# Substitutions in a minibinder against a Chitinophagaceae globin-sensor protein

The target is a globin-sensor domain-containing protein from Chitinophagaceae. Its site is largely helical and mixes aromatic, aliphatic and charged side chains.

Target sequence: MNDADQILARFHPVASRAFFGQLNAFEEAVQGIDRAHNERIYGALREQHLRSLRGILEDEARYFLQQHQGVPQLGAIDLHLRQLIQGYLYRFVQHCA

Starting minibinder: MSTDDDERWLIEMAREFLASASPRSDRELARELRAALDAVLNGNPSGWRRLFDTLFERYRRRR

In silico complex, binder last:
Amino acid sequence: MNDADQILARFHPVASRAFFGQLNAFEEAVQGIDRAHNERIYGALREQHLRSLRGILEDEARYFLQQHQGVPQLGAIDLHLRQLIQGYLYRFVQHCA
Amino acid sequence: MSTDDDERWLIEMAREFLASASPRSDRELARELRAALDAVLNGNPSGWRRLFDTLFERYRRRR
């Protein structure tokens, strides 16, 4: 495991907390909604929480990169953080579909 | 340094699951979660992703 991999791995707790926070918020927001009769509202809430999760993860990734300014592999770390974020967003969409 | 609170949060979430897990119905998830915790505590960076994946699997199975 190289230094970039060790740095990247430490983003997972940050992303996990954001992910579960938004997942719980979405599940609470749709509680009691009959999905079969309210597909448009359900979809809007899903999109709202997905957009919020994306914003949080992008903000946390920017802060994370600032904390590692000067590291030689920063460009590669930035690219991999973007890939990690897409993975979390994908899991959110698949779970809430 | 800035991630210490989030790391503690995730570890505590995992410990909360283990404390409430049923030995019968949650056996494999609990085993995997303990392995992920051991990896994190031994400094293995792959343990953080494993913690997430295992905790998320619990959510998926409750649907």
């Amino acid at each position: 495991m190289n230094d970039a991999d060790q740095i990247l791995a430490r983003f997972h707790p940050v992303a996990s907390r954001a992910f579960f926070g938004q997942l719980n918020a979405f599940e609470e927001a749709v509680q009691g909604i009959d999905r079969a009769h309210n597909e448009r509202i359900y979809g809007a809430l899903r999109e709202q929480h997905l957009r919020s999760l994306r914003g949080i993860l992008e903000d946390e990734a920017r802060y994370f990169l600032q904390q590692h300014q000067g590291v030689p592999q920063l460009g590669a770390i930035d690219l991999h953080l973007r890939q990690l974020i897409q993975g979390y967003l994908y899991r959110f969409v698949q779970h809430c579909a | 340094m800035s991630t210490d609170d989030d790391e503690r949060w995730l570890i505590e979430m995992a410990r909360e699951f283990l404390a409430s897990a049923s030995p019968r119905s949650d056996r494999e998830l609990a085993r995997e979660l303990r392995a992920a915790l051991d990896a994190v505590l031994n400094g293995n960076p792959s343990g953080w992703r494993r913690l997430f994946d295992t905790l998320f699997e619990r959510y998926r199975r409750r649907r």

All structures and outcomes here are model predictions, so experiments might show something different. Each trial alters the working design, the best binder so far. Residues belong to the binder unless marked as the target's.

## Trial 1: Leu10 to Glu, Leu55 to Ile, Phe56 to Leu

The model suggests that these substitutions leave affinity far lower, with no reliable pose. Originally, Leu10 rests on target Pro13 and Ser16, while Leu55 and Phe56 meet target Phe20. Burying a charge at position 10 may be costly, but that change is not isolated.

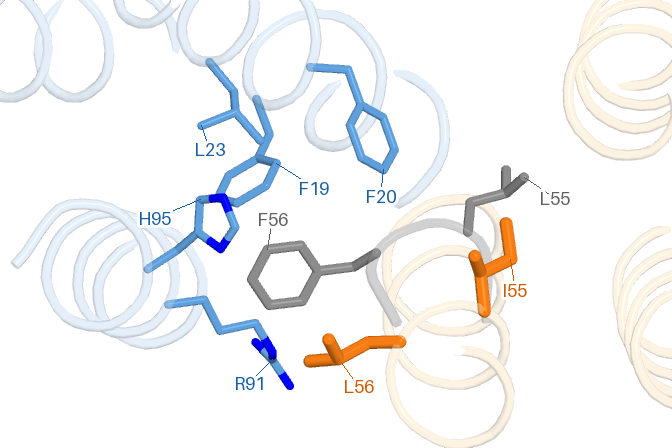
Phe56 to Leu and Leu55 to Ile, overlaid on the earlier pose near target Phe19 and Phe20, with old side chains gray, new ones orange and target residues blue. These views use one predicted model apiece and draw its polar contacts as dashes; the discussion ignores those that don't recur across predictions.

## Trial 2: Ser2 to Val, Phe56 to Leu, Tyr59 to His

Following these substitutions, the modelled complex is about equally stable, and the working design stands. Val2 gains packing against target Arg10, Val14 and Phe64, while His59 hydrogen-bonds to target Glu27 and His95 instead of Asn24. Leu56 keeps the phenylalanine's partners, suggesting that it does not explain the previous loss alone.

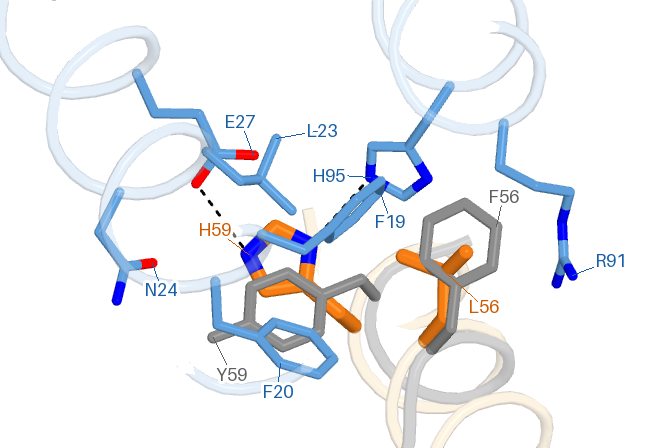
Phe56 to Leu and Tyr59 to His beside target Phe20, Glu27 and His95.

## Trial 3: Asp6 to Lys, Phe52 to Tyr, Leu55 to Ala

This variant greatly underperforms the working design in prediction and cannot be placed confidently. Lysine puts a like charge where Asp6 pairs with target Arg17, tyrosine adds a hydroxyl to a well-packed ring, and alanine shortens a side chain covering target Phe20. Any of these could contribute.

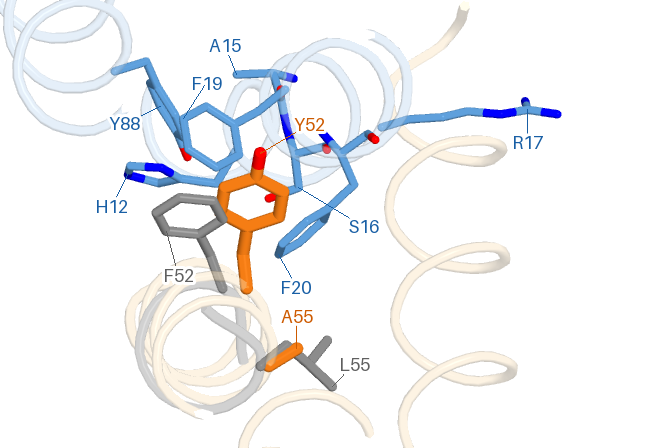
Phe52 to Tyr and Leu55 to Ala, overlaid on the earlier pose near target Phe20 and Tyr88.

## Trial 4: Arg49 to His, Tyr59 to Ile

With this pair, the predicted complex holds about as before, and neither is kept. His49 stays against target His12 and removes a positive charge near target Arg91. Ile59 still touches target Phe20 and Leu23 but cannot hydrogen-bond to target Asn24. The effects may be small or may cancel.

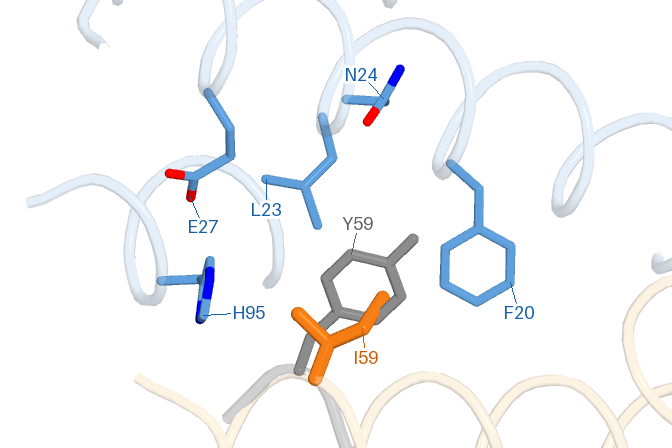
Tyr59 to Ile beside target Phe20, Leu23 and Asn24.

## Trial 5: Glu7 to Trp, Met13 to Asp, Tyr59 to Met

These substitutions are predicted to weaken binding greatly, and no dependable pose emerges. Tryptophan cannot reproduce the Glu7 salt bridge to target Arg10, aspartate brings charge to a position facing target Phe20, and methionine lacks the tyrosine hydroxyl. Their separate costs are unknown.

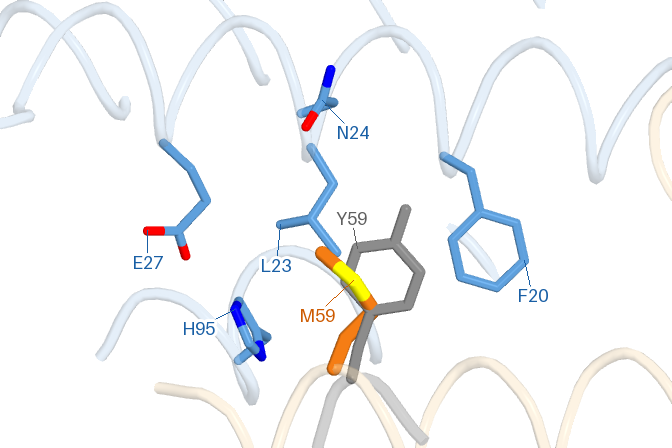
Tyr59 to Met near target Phe20, Leu23 and Asn24.

## Trial 6: Ser2 to Glu, Glu7 to Asp, Phe56 to Tyr

The computed effect is strongly unfavorable for binding. Glu2 makes no lasting contact, and Asp7 keeps the bridge to target Arg10. Tyr56 leaves target Phe20 and His95 and hydrogen-bonds to the target Arg91 backbone, while Leu10 trades target Pro13 for Phe20. This rearranged packing may fit less well.

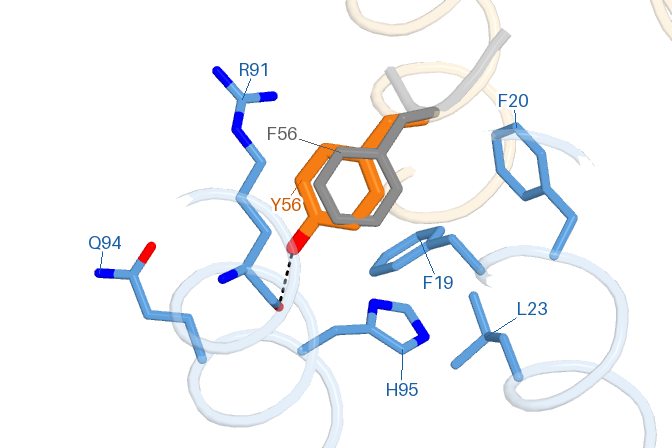
Phe56 to Tyr among target Phe19, Phe20, Arg91 and His95.

## Trial 7: Met13 to Gln, Arg49 to His

The model suggests that this pair leaves affinity about where it was, so the working design stays. His49 again lies against target His12. Gln13 gives up the methionine's contact with target Phe20, which therefore appears dispensable.

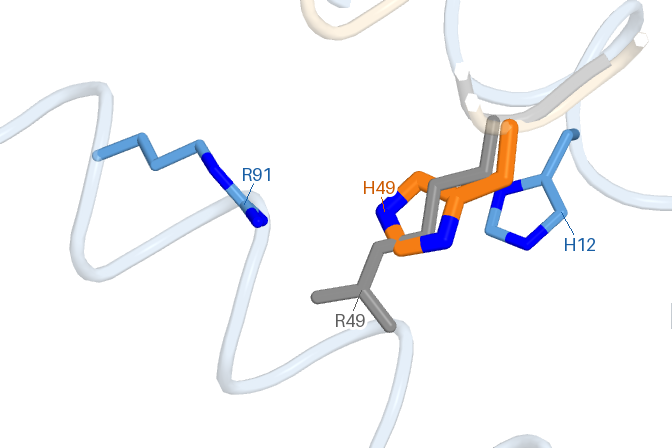
Arg49 to His beside target His12 and Arg91.

## Trial 8: Met1 to Ser, Leu33 to Ala

Following these substitutions, the modelled complex is more stable, and the variant becomes the working design. Neither position 1, at the chain's start, nor position 33, in the second helix, touches the target consistently before or after. The contacts do not explain the gain.

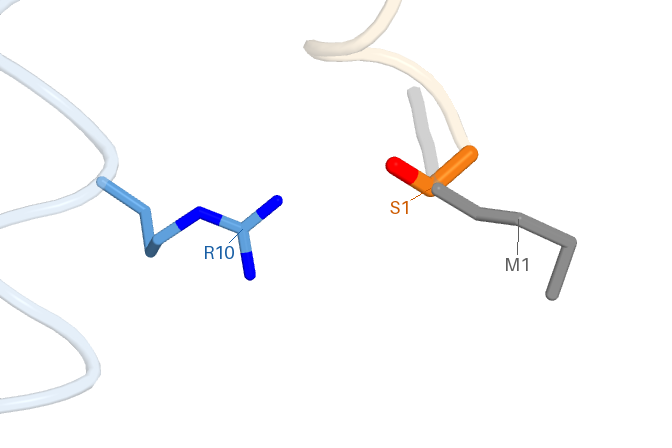
Met1 to Ser, shown with target Arg10.

## Trial 9: Asp6 to Ser, Arg60 to Leu

This variant performs like the working design in prediction and is not adopted. Ser6 remains against target Pro13 and Val14 but loses the salt bridge to target Arg17. Leu60 settles onto target His95, which arginine only grazes, and Pro45 gains target Ala9. Added packing may offset the lost charge pair.

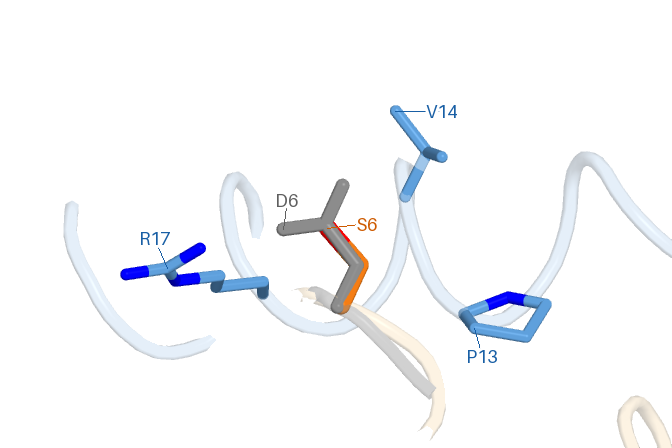
Asp6 to Ser beside target Pro13, Val14 and Arg17.

## Trial 10: Asp6 to Ser, Tyr59 to Arg, Arg60 to Leu

Owing to these substitutions, the predicted complex strengthens, and all three enter the working design. Arg59 preserves the tyrosine's packing on target Phe20 and Leu23 and its hydrogen bond to target Asn24. It adds a salt bridge to target Glu27 and a backbone hydrogen bond to target His95. Nearby, Arg63 gains a bond to the target Gln94 backbone, while Phe56 leaves target Phe20.

Only Arg59 distinguishes this variant from the previous one, so it accounts for the gain in this background. Its long stem and charged tip plausibly suit a hydrophobic patch with an acidic edge.

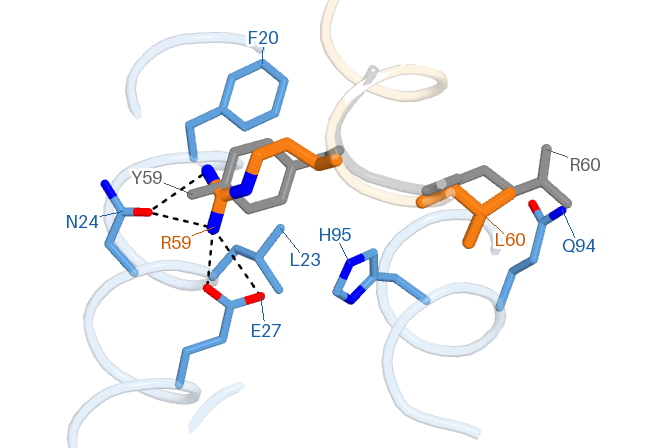
Tyr59 to Arg and Arg60 to Leu beside target Asn24, Glu27 and His95.

## Trial 11: Asp4 to Glu, Ser6 to Phe

This pair is predicted to weaken binding sharply. The pose shifts: position 4 loses its bridge to target Arg10, and Phe6 leaves target Pro13 and Val14, merely brushing target His12. Leu10 and Pro45 also lose packing. The ring may be too bulky here, although Glu4 could share responsibility.

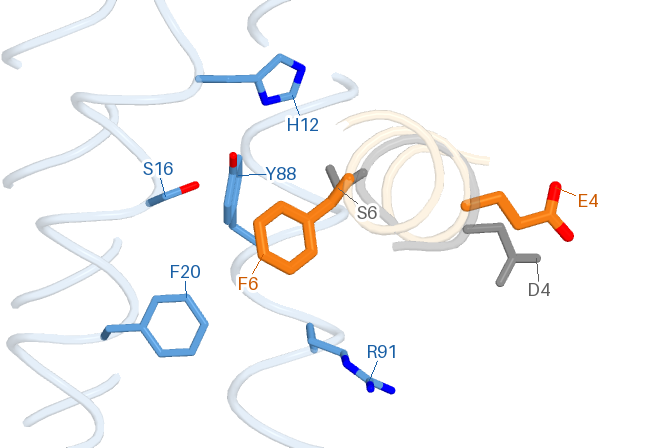
Ser6 to Phe and Asp4 to Glu with target His12 and Ser16, the old binder overlaid on the new pose.

## Trial 12: Ser2 to Thr, Pro45 to Lys

The computed effect is highly unfavorable for binding, leaving the pose uncertain. Ser2 is peripheral, whereas Pro45, early in the third helix, sits against target Gln6 and Ala9. Replacing that compact ring with a long, charged chain is the likelier cause, though untested alone.

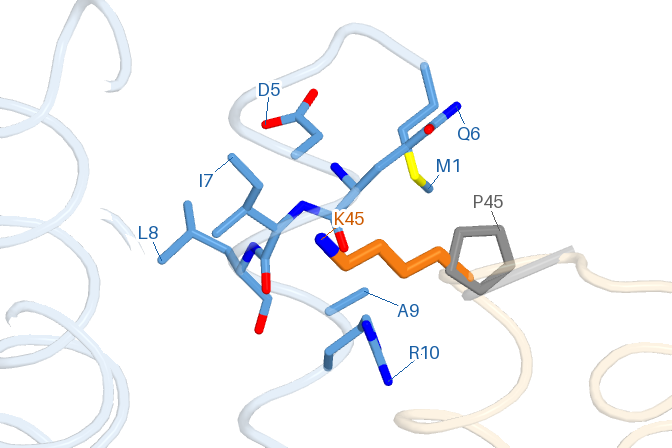
Pro45 to Lys, overlaid on the earlier pose near target Gln6 and Ala9.

## Trial 13: Trp48 to Tyr, Leu60 to Arg

The model suggests that affinity stays about level, and the pair is not retained. Tyr48 covers target Pro13 as tryptophan does, while Arg60 hardly reaches target His95. Arg59 loses target Phe20 and its backbone bond to target His95 but keeps the salt bridge, which may matter more.

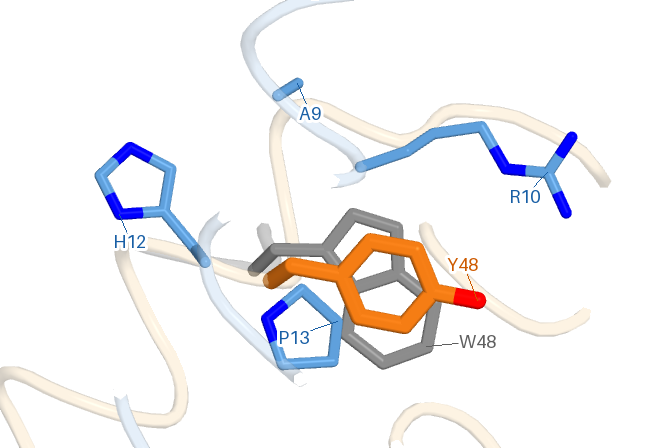
Trp48 to Tyr beside target His12 and Pro13.

## Trial 14: Ser46 to Pro, Leu60 to Phe

Following these substitutions, the modelled complex is far less stable and has no trustworthy pose. Ser46 only skims target Met1, so proline may act by distorting the third helix. Phenylalanine could also crowd target His95, where leucine fits.

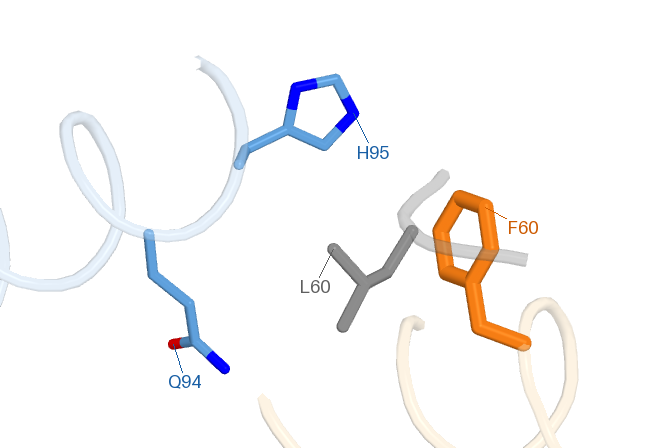
Leu60 to Phe, overlaid on the earlier pose near target Gln94 and His95.

## Trial 15: Trp9 to Glu, Phe52 to His, Arg59 to Trp

This variant underperforms the working design in prediction. Glu9 forms a salt bridge with target Arg17 but leaves target Ser16 and Phe20, and His52 hydrogen-bonds to target Ser16 and Arg91. Trp59 packs broadly without the arginine's polar bonds, and Arg63 loses its hydrogen bonds. The new interactions apparently fail to repay these losses.

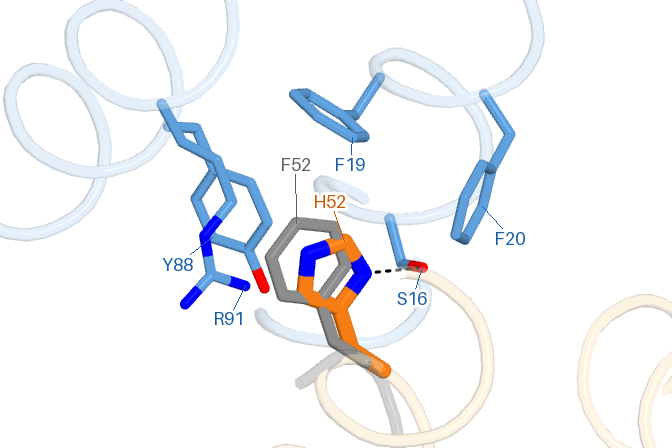
Phe52 to His among target Ser16, Phe19, Tyr88 and Arg91.

## Trial 16: Asp5 to Ala, Phe56 to Met, Arg63 to Leu

Owing to these substitutions, the predicted complex weakens. Position 5 stays marginal, and Met56 exchanges target Arg91 and Gln94 for Phe20. Leu63 loses the arginine's hydrogen bonds to the target backbone at Gln94 and His95, possibly loosening the binder's tail.

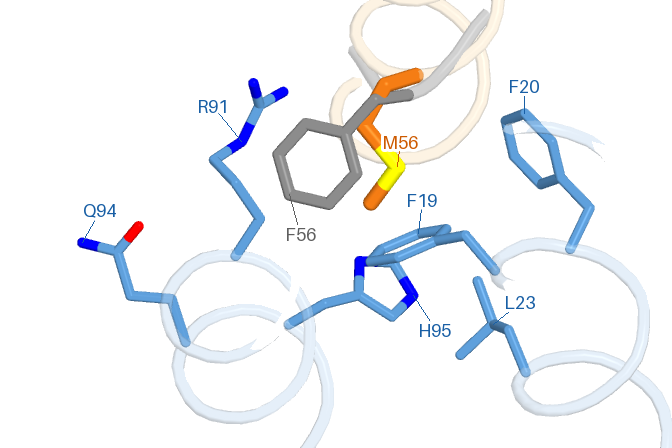
Phe56 to Met among target Phe19, Phe20 and His95.

## Trial 17: Glu7 to Lys, Leu10 to Phe, Arg59 to Gln

These substitutions are predicted to weaken binding severely. Positions 7 and 4 both lose their bridges to target Arg10, which lysine probably repels. Phe10 loses target Pro13, and Gln59 retains only target Phe20. With both ends of the interface disturbed, no single cause can be assigned.

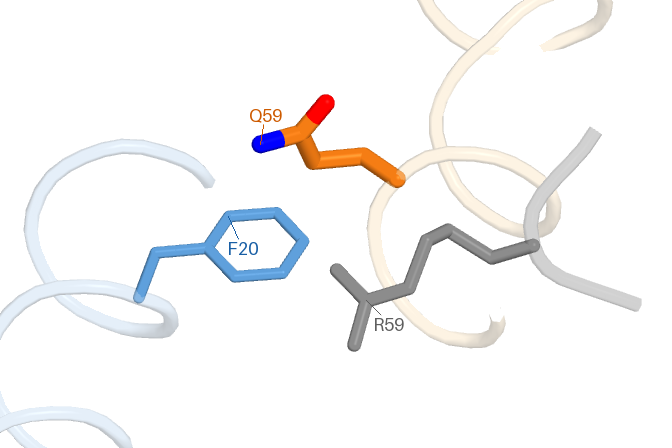
Arg59 to Gln beside target Phe20, the old binder overlaid on the new pose.

## Trial 18: Ser46 to Val, Phe52 to Val, Phe56 to Met

The computed effect is roughly neutral for binding, and the working design stands. Val46 packs against target Met1. Val52 touches target His12, Ser16 and Tyr88 but gives up target Phe19, Phe20 and Arg91. Met56 covers those residues, perhaps compensating for the missing ring.

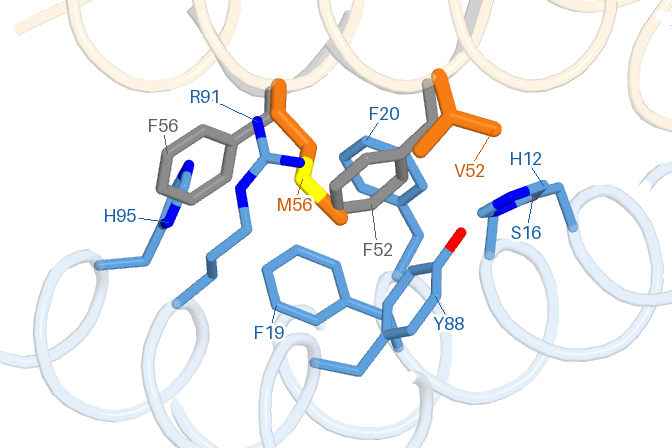
Phe56 to Met and Phe52 to Val among target Phe19, Phe20 and Tyr88.

## Trial 19: Glu7 to Asp, Arg49 to Lys, Phe52 to Leu

The model suggests that these substitutions leave affinity much lower. Asp7 still pairs with target Arg10, but Asp4 no longer does, and Lys49 puts positive charge near target Arg91. Leu52 has the same partners as the tolerated valine, though without Met56 alongside. Asp7 also appears in the large loss of trial 6, so the shorter acid is suspect but unproven.

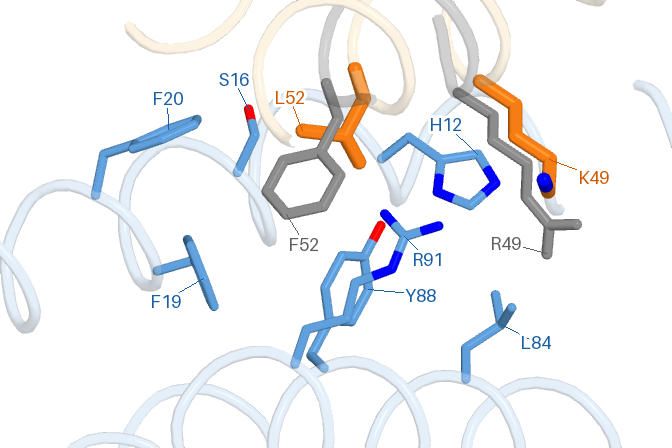
Phe52 to Leu and Arg49 to Lys beside target His12, Tyr88 and Arg91.

## The final design

The best design comes from trial 10. It carries Met1 to Ser, Asp6 to Ser, Leu33 to Ala, Tyr59 to Arg and Arg60 to Leu, and is predicted to bind better than the start, with a confidently modelled interface.

Final sequence: SSTDDSERWLIEMAREFLASASPRSDRELAREARAALDAVLNGNPSGWRRLFDTLFERRLRRR

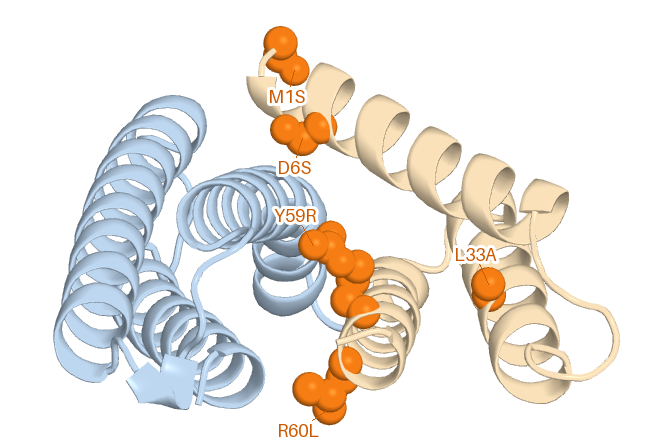
The final complex, with the target pale blue, the binder pale orange and side chains that differ from the start as orange spheres.

## What the target wants from a binder

The predictions favor a hydrophobic center flanked by charge pairs. Trp9, Phe52, Leu55 and Phe56 cover the patch around target Phe19 and Phe20, Leu10 and an aromatic residue at 48 meet target Pro13, and Pro45 rests on target Gln6 and Ala9. Asp4 and Glu7 pair with target Arg10, and Asp53 with target Arg91. Arg59, the best-supported gain, reaches target Glu27, while Arg63 bonds to the target backbone.

Some combinations tolerate smaller nonpolar residues at 52 and 56, serine at 6 or histidine at 49. The predictions disfavor variants that replace Glu7, Leu10 or Leu55, add polar groups at 52 or 56, or put acids against the hydrophobic center, as well as those carrying Phe6, Lys45 or Pro46. These warnings come from combined substitutions, so each remains an inference.